A lone tyrosine, the only aromatic residue in the site, sat on a largely helical, hydrophobic surface of YhfU, an uncharacterized protein from Escherichia coli O6:H1. The binder was an antibody Fv.

Target sequence: MKKIGVAGLQREQIKKTIEATAPGCFEVFIHNDMEAAMKVKSGQLDYYIGACNTGAGAALSIAIAVIGYNKSCTIAKPGIKAKDEHIAKMIAEGKVAFGLSVEHVEHAIPMLINHLK

Starting Fv: VH: EVQLVQSGAEVKKPGASVKVSCKASGYTYIYDSTHWVRQAPGQGLEWIGGIIPEAGLAFYRRKFQGRVTMTADTSTSTVYMELSSLRSEDTAVYYCARVNYKLSNAFLYWGQGTLVTVSS VL: DVQVTQSPSSLSASVGDRVTITCRSSQSLLGRRGKNDLSWYLHKPGKAPQLLIYEATNRLSGVPDRFSGSGSGTDFTLTISSLQPEDFATYYCQQKDGLIRTFGQGTKVEIK

A model of the two together, with the target as the first chain:
Amino acid sequence: MKKIGVAGLQREQIKKTIEATAPGCFEVFIHNDMEAAMKVKSGQLDYYIGACNTGAGAALSIAIAVIGYNKSCTIAKPGIKAKDEHIAKMIAEGKVAFGLSVEHVEHAIPMLINHLK
Amino acid sequence: EVQLVQSGAEVKKPGASVKVSCKASGYTYIYDSTHWVRQAPGQGLEWIGGIIPEAGLAFYRRKFQGRVTMTADTSTSTVYMELSSLRSEDTAVYYCARVNYKLSNAFLYWGQGTLVTVSS
Amino acid sequence: DVQVTQSPSSLSASVGDRVTITCRSSQSLLGRRGKNDLSWYLHKPGKAPQLLIYEATNRLSGVPDRFSGSGSGTDFTLTISSLQPEDFATYYCQQKDGLIRTFGQGTKVEIK
């Protein structure tokens, strides 16, 4: 069972959305951004999801610093919804750390989770 | 091309504080961290700590915890390092360095160095 | 903190010599991505340090090909295949563990 660390804004809602979208597919852990990033680096988590007001703030900064630029991306920005083909491309490229603007949690998280399961 | 320009040399008495600035110019990636490294006379390079301005996160070598503060002003692309309770052994050249994310966050860009002298 | 120890602390060499510097880490630097978080820097008095090698083996663009890095895990080597006059300097390895960095104590390469 793959393991996801969830951090940042609305992390409780993100966890609930993951569990509703893909029941029984993931173990979901609430962490702060640094803890989640370090656990992805060590292999204790498979993925990291962090939401903030910009989709690019603390979550993405820490993920890039700890995990790496080539393993991190933003899937939804303020005013710009996630695109299914973009998420598919990011996963095909091996991204494991995903930042998003908190305003997009309700539609972007199900889209992301359907690609990760 | 990224350039880092540091503030000028400082002479301080023991017990004082010093604040050194590091201003970046040219293209900079907003998620890149800036770090501080010093070299005391006759010694090797010593990492002090760093800051990720976008995350609002500063992190320090344990030895400096409680004496160092790193801050950033993103509107001017400037980071600062303040070292308090200065001692003679803090006499050193202080460098700022900025990572390049494409090089696995190695320190690609370096400031020219700032000499801080602590003497009675 | 992860410690890195360089050997030798200093050495004397002539132009044209092959120089080998080792760096040993107190724990493995091999990450999940299969990359080692180890870099090499050159430092001359009065100048800022210069990056030479990142990820243990990758030479920075513009660094002469006489410089090469090797090793994985805990043991790493910087090799200068044919020492040039401008290569007399102090060399440092640096490890990265998340956000925390540690430099080795340095290796001074001096003219014989």
């Amino acid at each position: 069972m793959k393991k996801i660390g969830v951090a940042g804004l609305q992390r409780e809602q993100i966890k609930k959305t993951i569990e509703a979208t893909a029941p029984g597919c993931f173990e979901v852990f609430i962490h702060n951004d640094m803890e989640a990033a370090m656990k992805v680096k060590s292999g204790q988590l498979d993925y990291y999801i962090g939401a903030c007001n910009t989709g690019a703030g603390a979550a993405l900064s820490i993920a890039i610093a700890v995990i790496g630029y080539n393993k991190s991306c933003t899937i939804a920005k303020p005013g710009i919804k996630a695109k299914d083909e973009h998420i598919a491309k990011m996963i095909a490229e091996g991204k494991v750390a995903f930042g998003l603007s908190v305003e997009h949690v309700e539609h972007a998280i199900p889209m992301l989770i359907n690609h990760l399961k | 091309e990224v350039q880092l320009v540091q503030s000028g040399a400082e002479v301080k008495k023991p017990g004082a504080s010093v604040k050194v600035s590091c201003k970046a110019s040219g293209y900079t990636y907003i998620y890149d961290s800036t770090h501080w490294v010093r070299q005391a006379p006759g010694q090797g390079l010593e990492w002090i700590g760093g800051i990720i301005p976008e995350a609002g996160l500063a992190f320090y070598r344990r030895k400096f915890q409680g004496r160092v503060t790193m801050t950033a002003d993103t509107s001017t692309s400037t980071v600062y390092m303040e070292l308090s309770s200065l001692r003679s052994e803090d006499t050193a050249v202080y460098y700022c360095a900025r990572v390049n994310y494409k090089l696995s966050n190695a320190f690609l860009y370096w400031g020219q160095g700032t000499l801080v002298t602590v003497s009675s | 903190d992860v410690q890195v120890t360089q050997s030798p602390s200093s050495l004397s060499a002539s132009v044209g010599d092959r120089v080998t510097i080792t760096c040993r880490s107190s724990q493995s630097l091999l990450g999940r991505r299969g990359k080692n978080d180890l870099s090499w820097y050159l430092h001359k008095p009065g100048k800022a340090p210069q990056l030479l090698i990142y990820e243990a083996t990758n030479r920075l663009s513009g660094v002469p090909d006489r410089f090469s890095g090797s090793g994985s895990g805990t043991d790493f080597t910087l090799t200068i295949s044919s020492l040039q006059p401008e290569d007399f300097a102090t060399y440092y390895c640096q490890q990265k563990d998340g956000l925390i960095r540690t430099f080795g104590q340095g290796t001074k390469v001096e003219i014989k």

All structures and outcomes here came from computational prediction, and none was measured. The prefixes H: and L: mark the binder's heavy and light chains, each numbered sequentially; unprefixed residues are the target's.

H:E54L + H:A55L + L:D37Y was predicted to destabilize the complex severely relative to the start, the first incumbent. H:Glu54 had rested on Ser61 and H:Ala55 on Ala58 and Ile62, while L:Asp37 grazed Lys41. The new design could not be placed reliably, so its contacts offered no explanation.

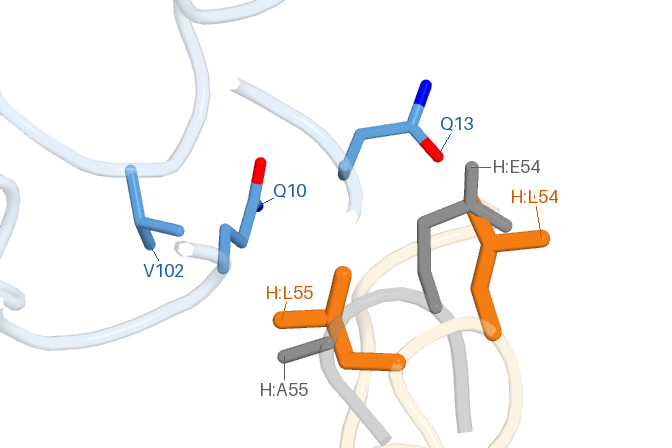
H:A55L and H:E54L with target Gln10, Gln13 and Val102, the old binder overlaid on the new pose (old side chains gray, new orange, target blue). These views use one predicted model apiece and draw its polar contacts as dashes; the discussion ignores those that don't recur across predictions.

Following H:E54Y + H:A55M, the complex showed greatly impaired predicted binding. The same CDR-H2 pair had grown larger, and again no dependable pose emerged. Crowding near Ala58 and Ile62 was a possible cause.

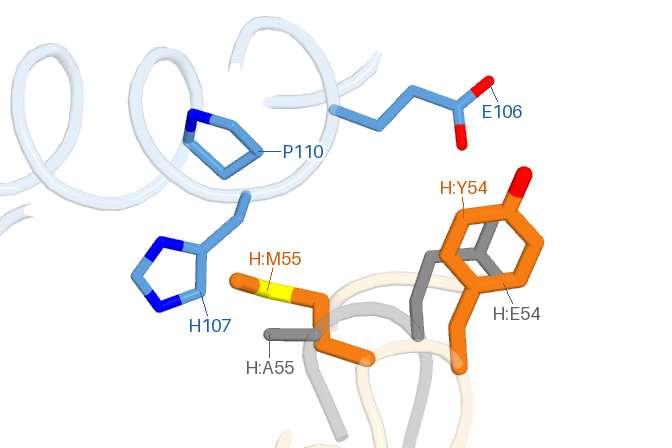
H:A55M and H:E54Y with target Glu106, His107 and Pro110, the old binder overlaid on the new pose.

Modelling estimated that H:I52H + L:D97K sharply diminished binding. H:Ile52 had only brushed Ser61 and Ala65, but L:Asp97 had formed a salt bridge with Lys41. Lysine may have turned that attraction into repulsion, though the new pose was uncertain.

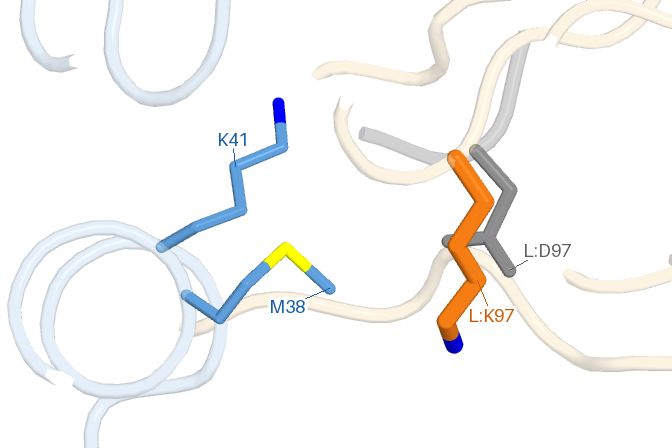
L:D97K with target Met38 and Lys41.

As I read the prediction, H:E54H + H:L57Y was a loss for binding. Rings replaced the side chains lying against Ser61 and Ile62 and perhaps fitted that helix poorly, but no trustworthy pose showed it. The start remained the incumbent.

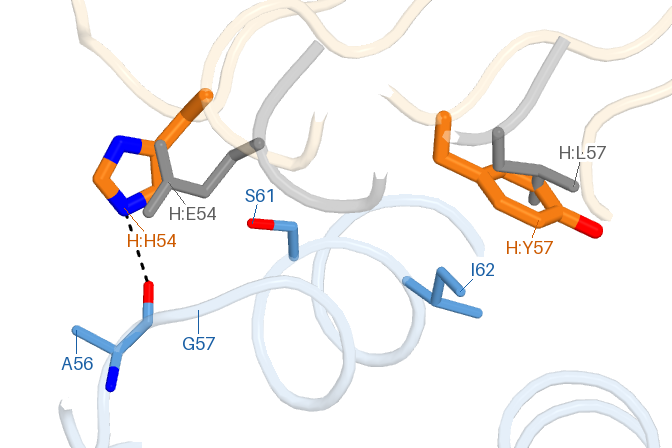
H:E54H and H:L57Y with target Ala56, Gly57, Ser61 and Ile62.

Relative to the incumbent, H:Y29F + H:Y101V seemed to favor complex formation strongly in the model, and both changes were kept. H:Phe29 held Tyr69 but gave up Ile64. In CDR-H3, H:Val101 reached Ile64 as well as Tyr69, and neighboring H:Lys102 also settled against Tyr69. The compact valine may have let the loop sit closer, although its share could not be separated from the phenylalanine's.

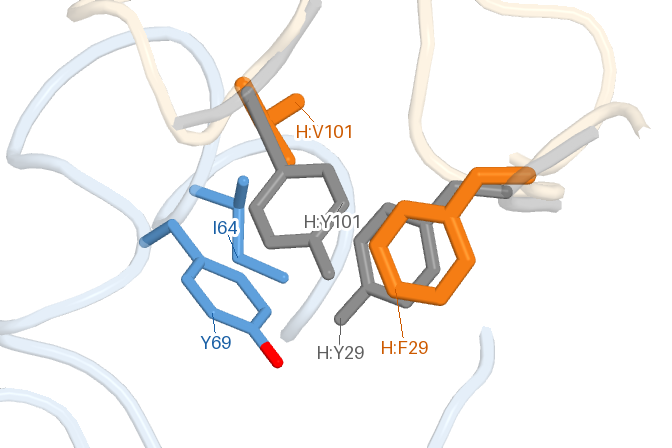
H:Y101V and H:Y29F with target Ile64 and Tyr69.

The computed outcome of H:E54A + L:G31D was an essentially unchanged complex, so the incumbent stayed. Alanine only skimmed Gly57 and Ser61, where glutamate had packed, and L:Asp31 came just within reach of Lys41. That lysine switched its salt bridge from L:Asp97 to L:Asp37, possibly an even trade.

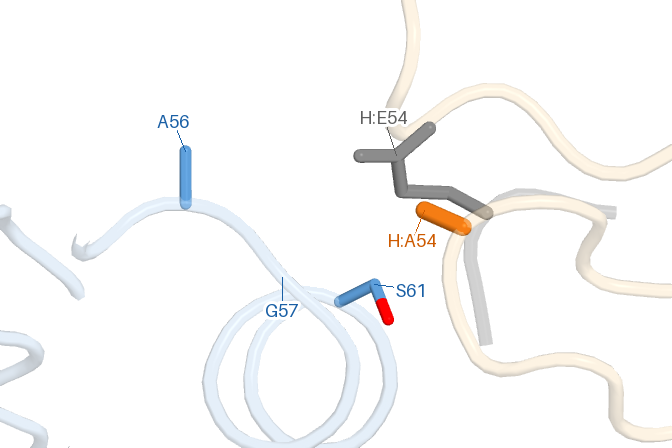
H:E54A with target Ala56, Gly57 and Ser61.

After H:L57Y + H:V101F, predicted binding was impaired. H:Tyr57 left Ile62 for Met34, and H:Phe101 traded Tyr69 for Ala65. H:Asn105 lost its hydrogen bonds to the Ile64 and Ala65 backbone, suggesting that the added bulk had displaced CDR-H3.

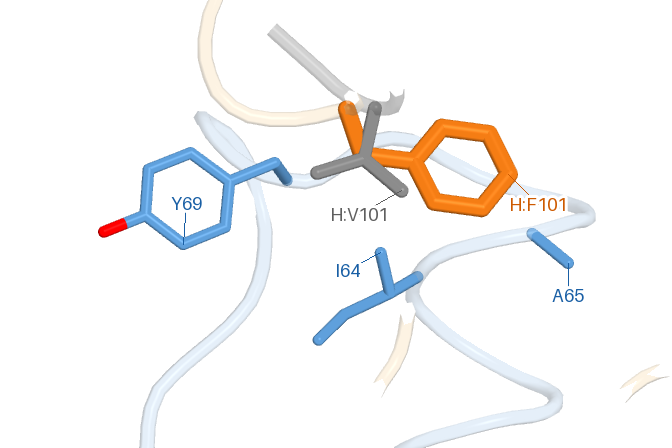
H:V101F with target Ile64, Ala65 and Tyr69.

The model estimated that H:K102R boosted binding, and this design became the incumbent. Arginine lay against Tyr69 as lysine had, and its flat guanidinium group probably suited the ring better. Shifts elsewhere may also have mattered: H:Asn105 packed against Ala65, and L:Asp37 took over the Lys41 salt bridge from L:Asp97.

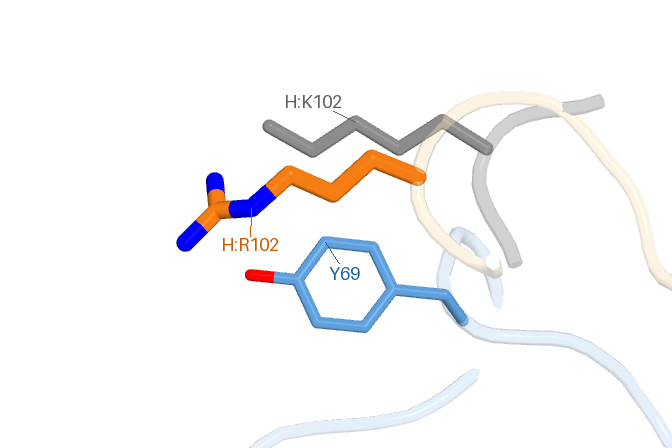
H:K102R with target Tyr69.

To my eye, H:I30A + H:L57W + L:R33L was a non-event for predicted binding, and it was not kept. H:Ala30 remained peripheral, H:Trp57 held Ile62 while adding Met34, and L:Leu33 removed a positive charge beside Lys71. Any benefit may have been offset as H:Glu54 and H:Ala55 lost their packing against Ser61 and Ile62, respectively.

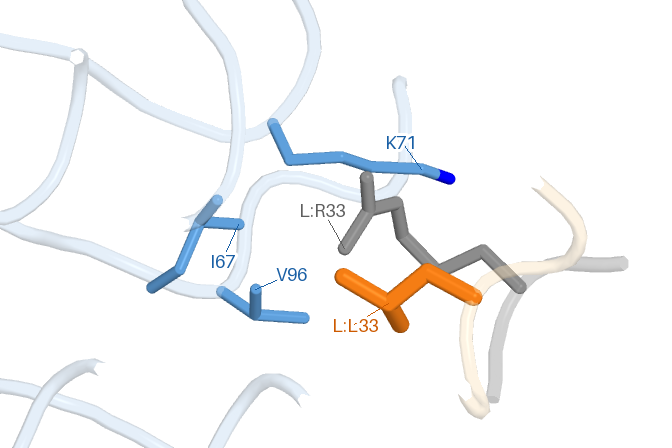
L:R33L with target Ile67, Lys71 and Val96.

Against the incumbent, H:Y31I + L:R32K seemed to leave modelled complex formation unaffected and was set aside. H:Ile31 lost the tyrosine's hydrogen bond to the Ala56 backbone but still covered Ser61 and Ile64. L:Lys32 lost the Asp46 salt bridge but kept a backbone hydrogen bond with Lys41. New hydrogen bonds elsewhere, including H:Arg102 to Tyr69, may have compensated.

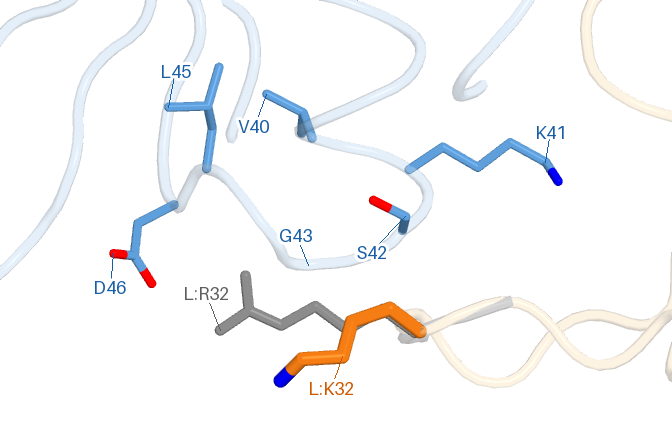
L:R32K with target Val40, Lys41, Ser42, Gly43, Leu45 and Asp46.

H:A55L was predicted to destabilize the complex. Alanine had nestled against Ile62, whereas leucine merely grazed Ala58 and Ser61, and H:Glu54 came off Ser61. Made alone, this change suggested that H:55 had little room, which may also have hurt the earlier designs with leucine or methionine there.

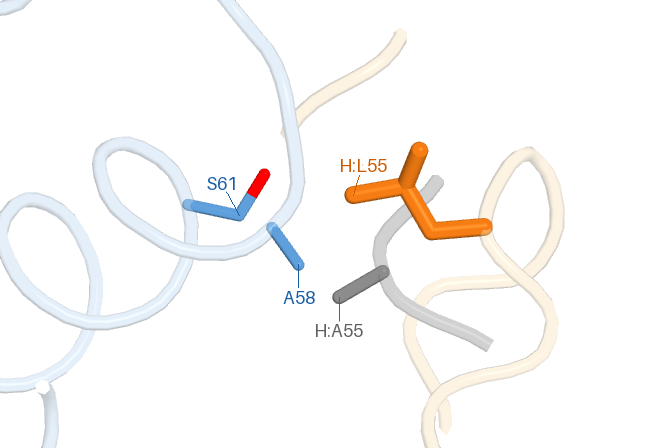
H:A55L with target Ala58 and Ser61, the old binder overlaid on the new pose.

Following H:R102F + L:L99I, the complex showed badly impaired computed binding. H:Phe102 still met Tyr69, but L:Ile99 retained only Ala65 from the leucine's patch of Met34, Ala65 and Val66. Branching nearer the backbone may have spoiled that fit, though losing the arginine could also have contributed.

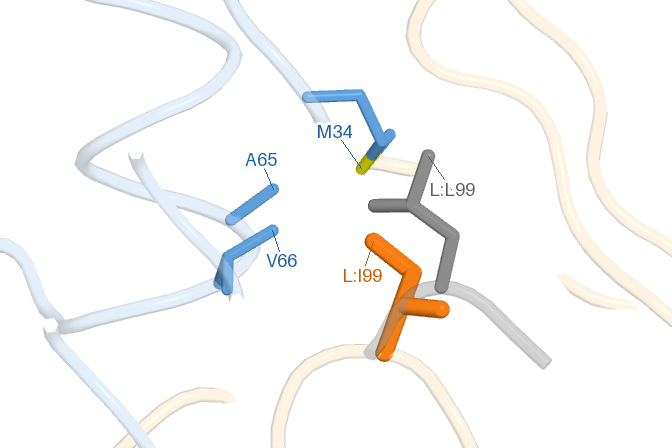
L:L99I with target Met34, Ala65 and Val66.

By the model's estimate, H:F29Y + H:V101Y diminished binding. H:Tyr29 stayed on Tyr69, but H:Tyr101 moved from it to Ala65, and H:Asn105 lost its hydrogen bonds to the target backbone. This echoed H:Phe101 and pointed to ring bulk, although the start had accommodated H:Tyr101 with those bonds intact.

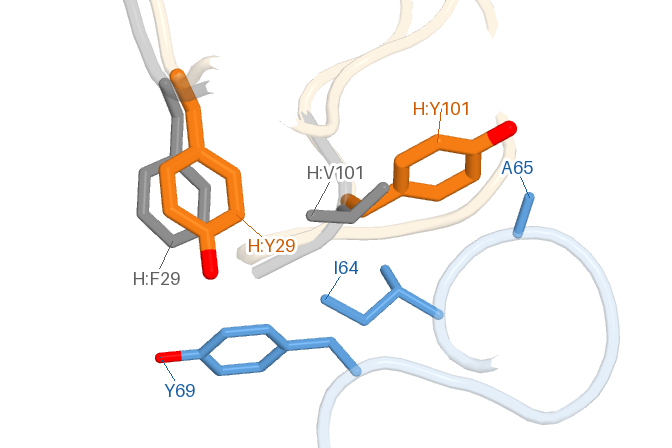
H:V101Y and H:F29Y with target Ile64, Ala65 and Tyr69.

As I saw it, H:V99T + L:G31D was a gain for predicted binding, and both changes were carried forward. L:Asp31 formed a salt bridge with Lys41, which glycine had hardly reached, while H:99 made no lasting contact before or after. The bridge was the likelier cause, though never isolated; in the earlier, neutral design this aspartate had not formed it.

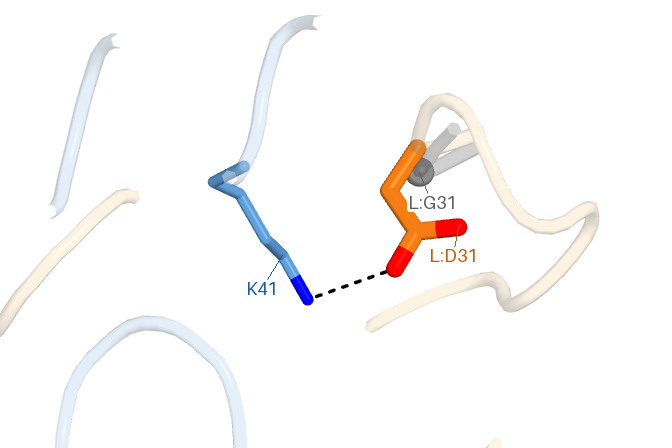
L:G31D with target Lys41.

Compared with the new incumbent, H:E54L + L:D97R appeared to leave computed complex formation unaffected and was not adopted. Leucine covered Gly57 and Ser61 as glutamate had. L:Asp97 by now only brushed Met38, and arginine there found no steady partner. The charge reversal was presumably tolerated because other aspartates held Lys41.

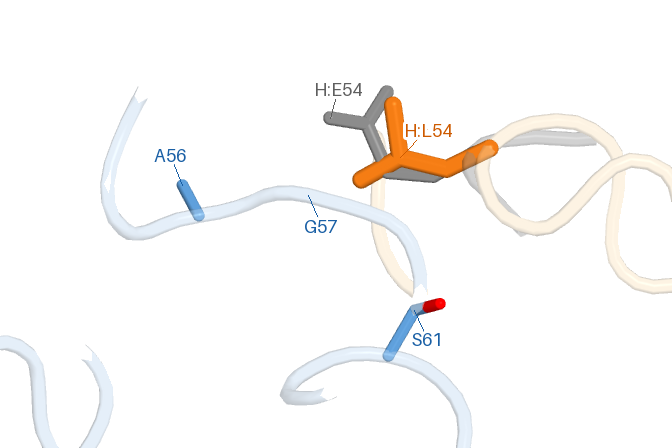
H:E54L with target Ala56, Gly57 and Ser61.

The predicted outcome of H:R102A + L:R33E was a less stable complex. L:Glu33 replaced a like-charge encounter with a salt bridge to Lys71, but H:Ala102 lost hold of Tyr69. Losing the arginine's packing apparently outweighed the better charge match.

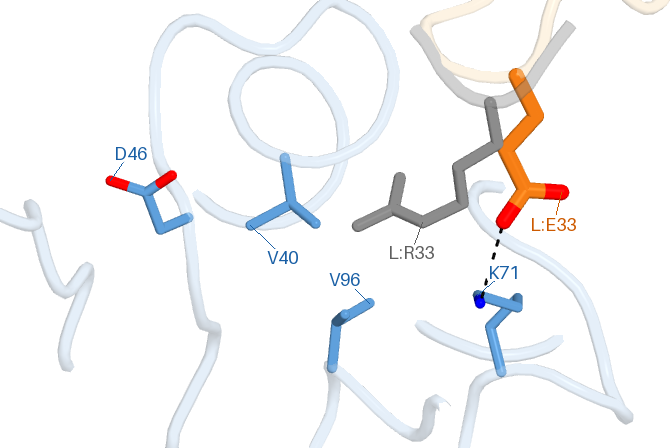
L:R33E with target Val40, Asp46, Lys71 and Val96.

Following H:T34S + H:E54L + L:R33F, the complex showed improved predicted binding, and the changes were kept. L:Phe33 removed the positive charge near Lys71, still packed against Lys71 and Val96, and added Ile67. H:Leu54 retained Gly57 and Ser61, H:Ser34 stayed off the target, and H:Ile52 gained Ile62 and Ala65. Broader hydrophobic packing plausibly helped, but no single change could be credited.

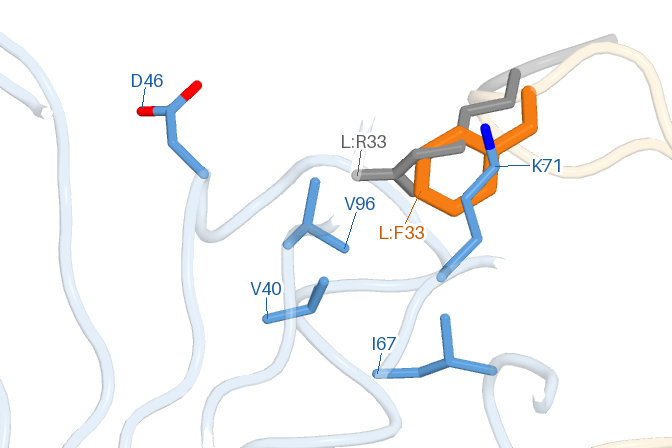
L:R33F with target Val40, Asp46, Ile67, Lys71 and Val96.

This last design was the best overall, with a confidently modelled interface and predicted binding far better than the start's. It carried H:Y29F + H:T34S + H:E54L + H:V99T + H:Y101V + H:K102R + L:G31D + L:R33F.

Final Fv: VH: EVQLVQSGAEVKKPGASVKVSCKASGYTFIYDSSHWVRQAPGQGLEWIGGIIPLAGLAFYRRKFQGRVTMTADTSTSTVYMELSSLRSEDTAVYYCARTNVRLSNAFLYWGQGTLVTVSS VL: DVQVTQSPSSLSASVGDRVTITCRSSQSLLDRFGKNDLSWYLHKPGKAPQLLIYEATNRLSGVPDRFSGSGSGTDFTLTISSLQPEDFATYYCQQKDGLIRTFGQGTKVEIK

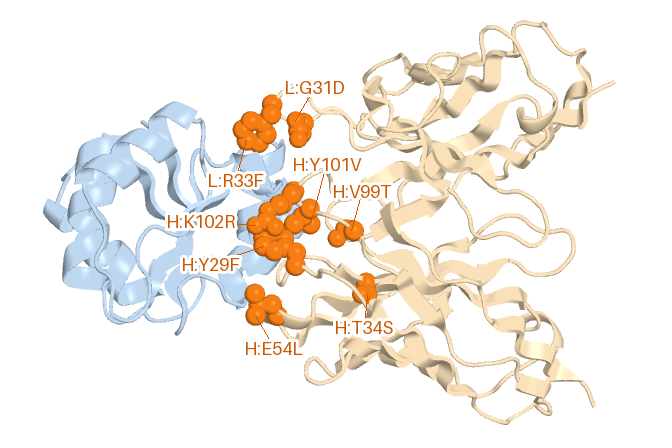
The whole final complex, with the target pale blue, the binder pale orange and side chains that differ from the start as orange spheres.

The predictions favored surrounding Tyr69 with phenylalanine at H:29, compact valine at H:101 and arginine at H:102, with H:Asn105 hydrogen bonded to the Ile64 and Ala65 backbone. Along the helix they favored small H:Ala55, hydrophobic side chains at H:52 and H:57 against Ile62, tyrosine or isoleucine at H:31, and L:Leu99 across Met34, Ala65 and Val66. Lys41 suited aspartates at L:31 and L:37 and a backbone hydrogen bond from L:32, while the patch of Ile67, Lys71 and Val96 suited phenylalanine at L:33. The clearest thing to avoid was bulk at H:55. On the evidence of combined changes only, the predictions also disfavored rings at H:101, tyrosine at H:57, alanine or phenylalanine at H:102, isoleucine at L:99, and reversing the charge of Lys41's sole acidic partner.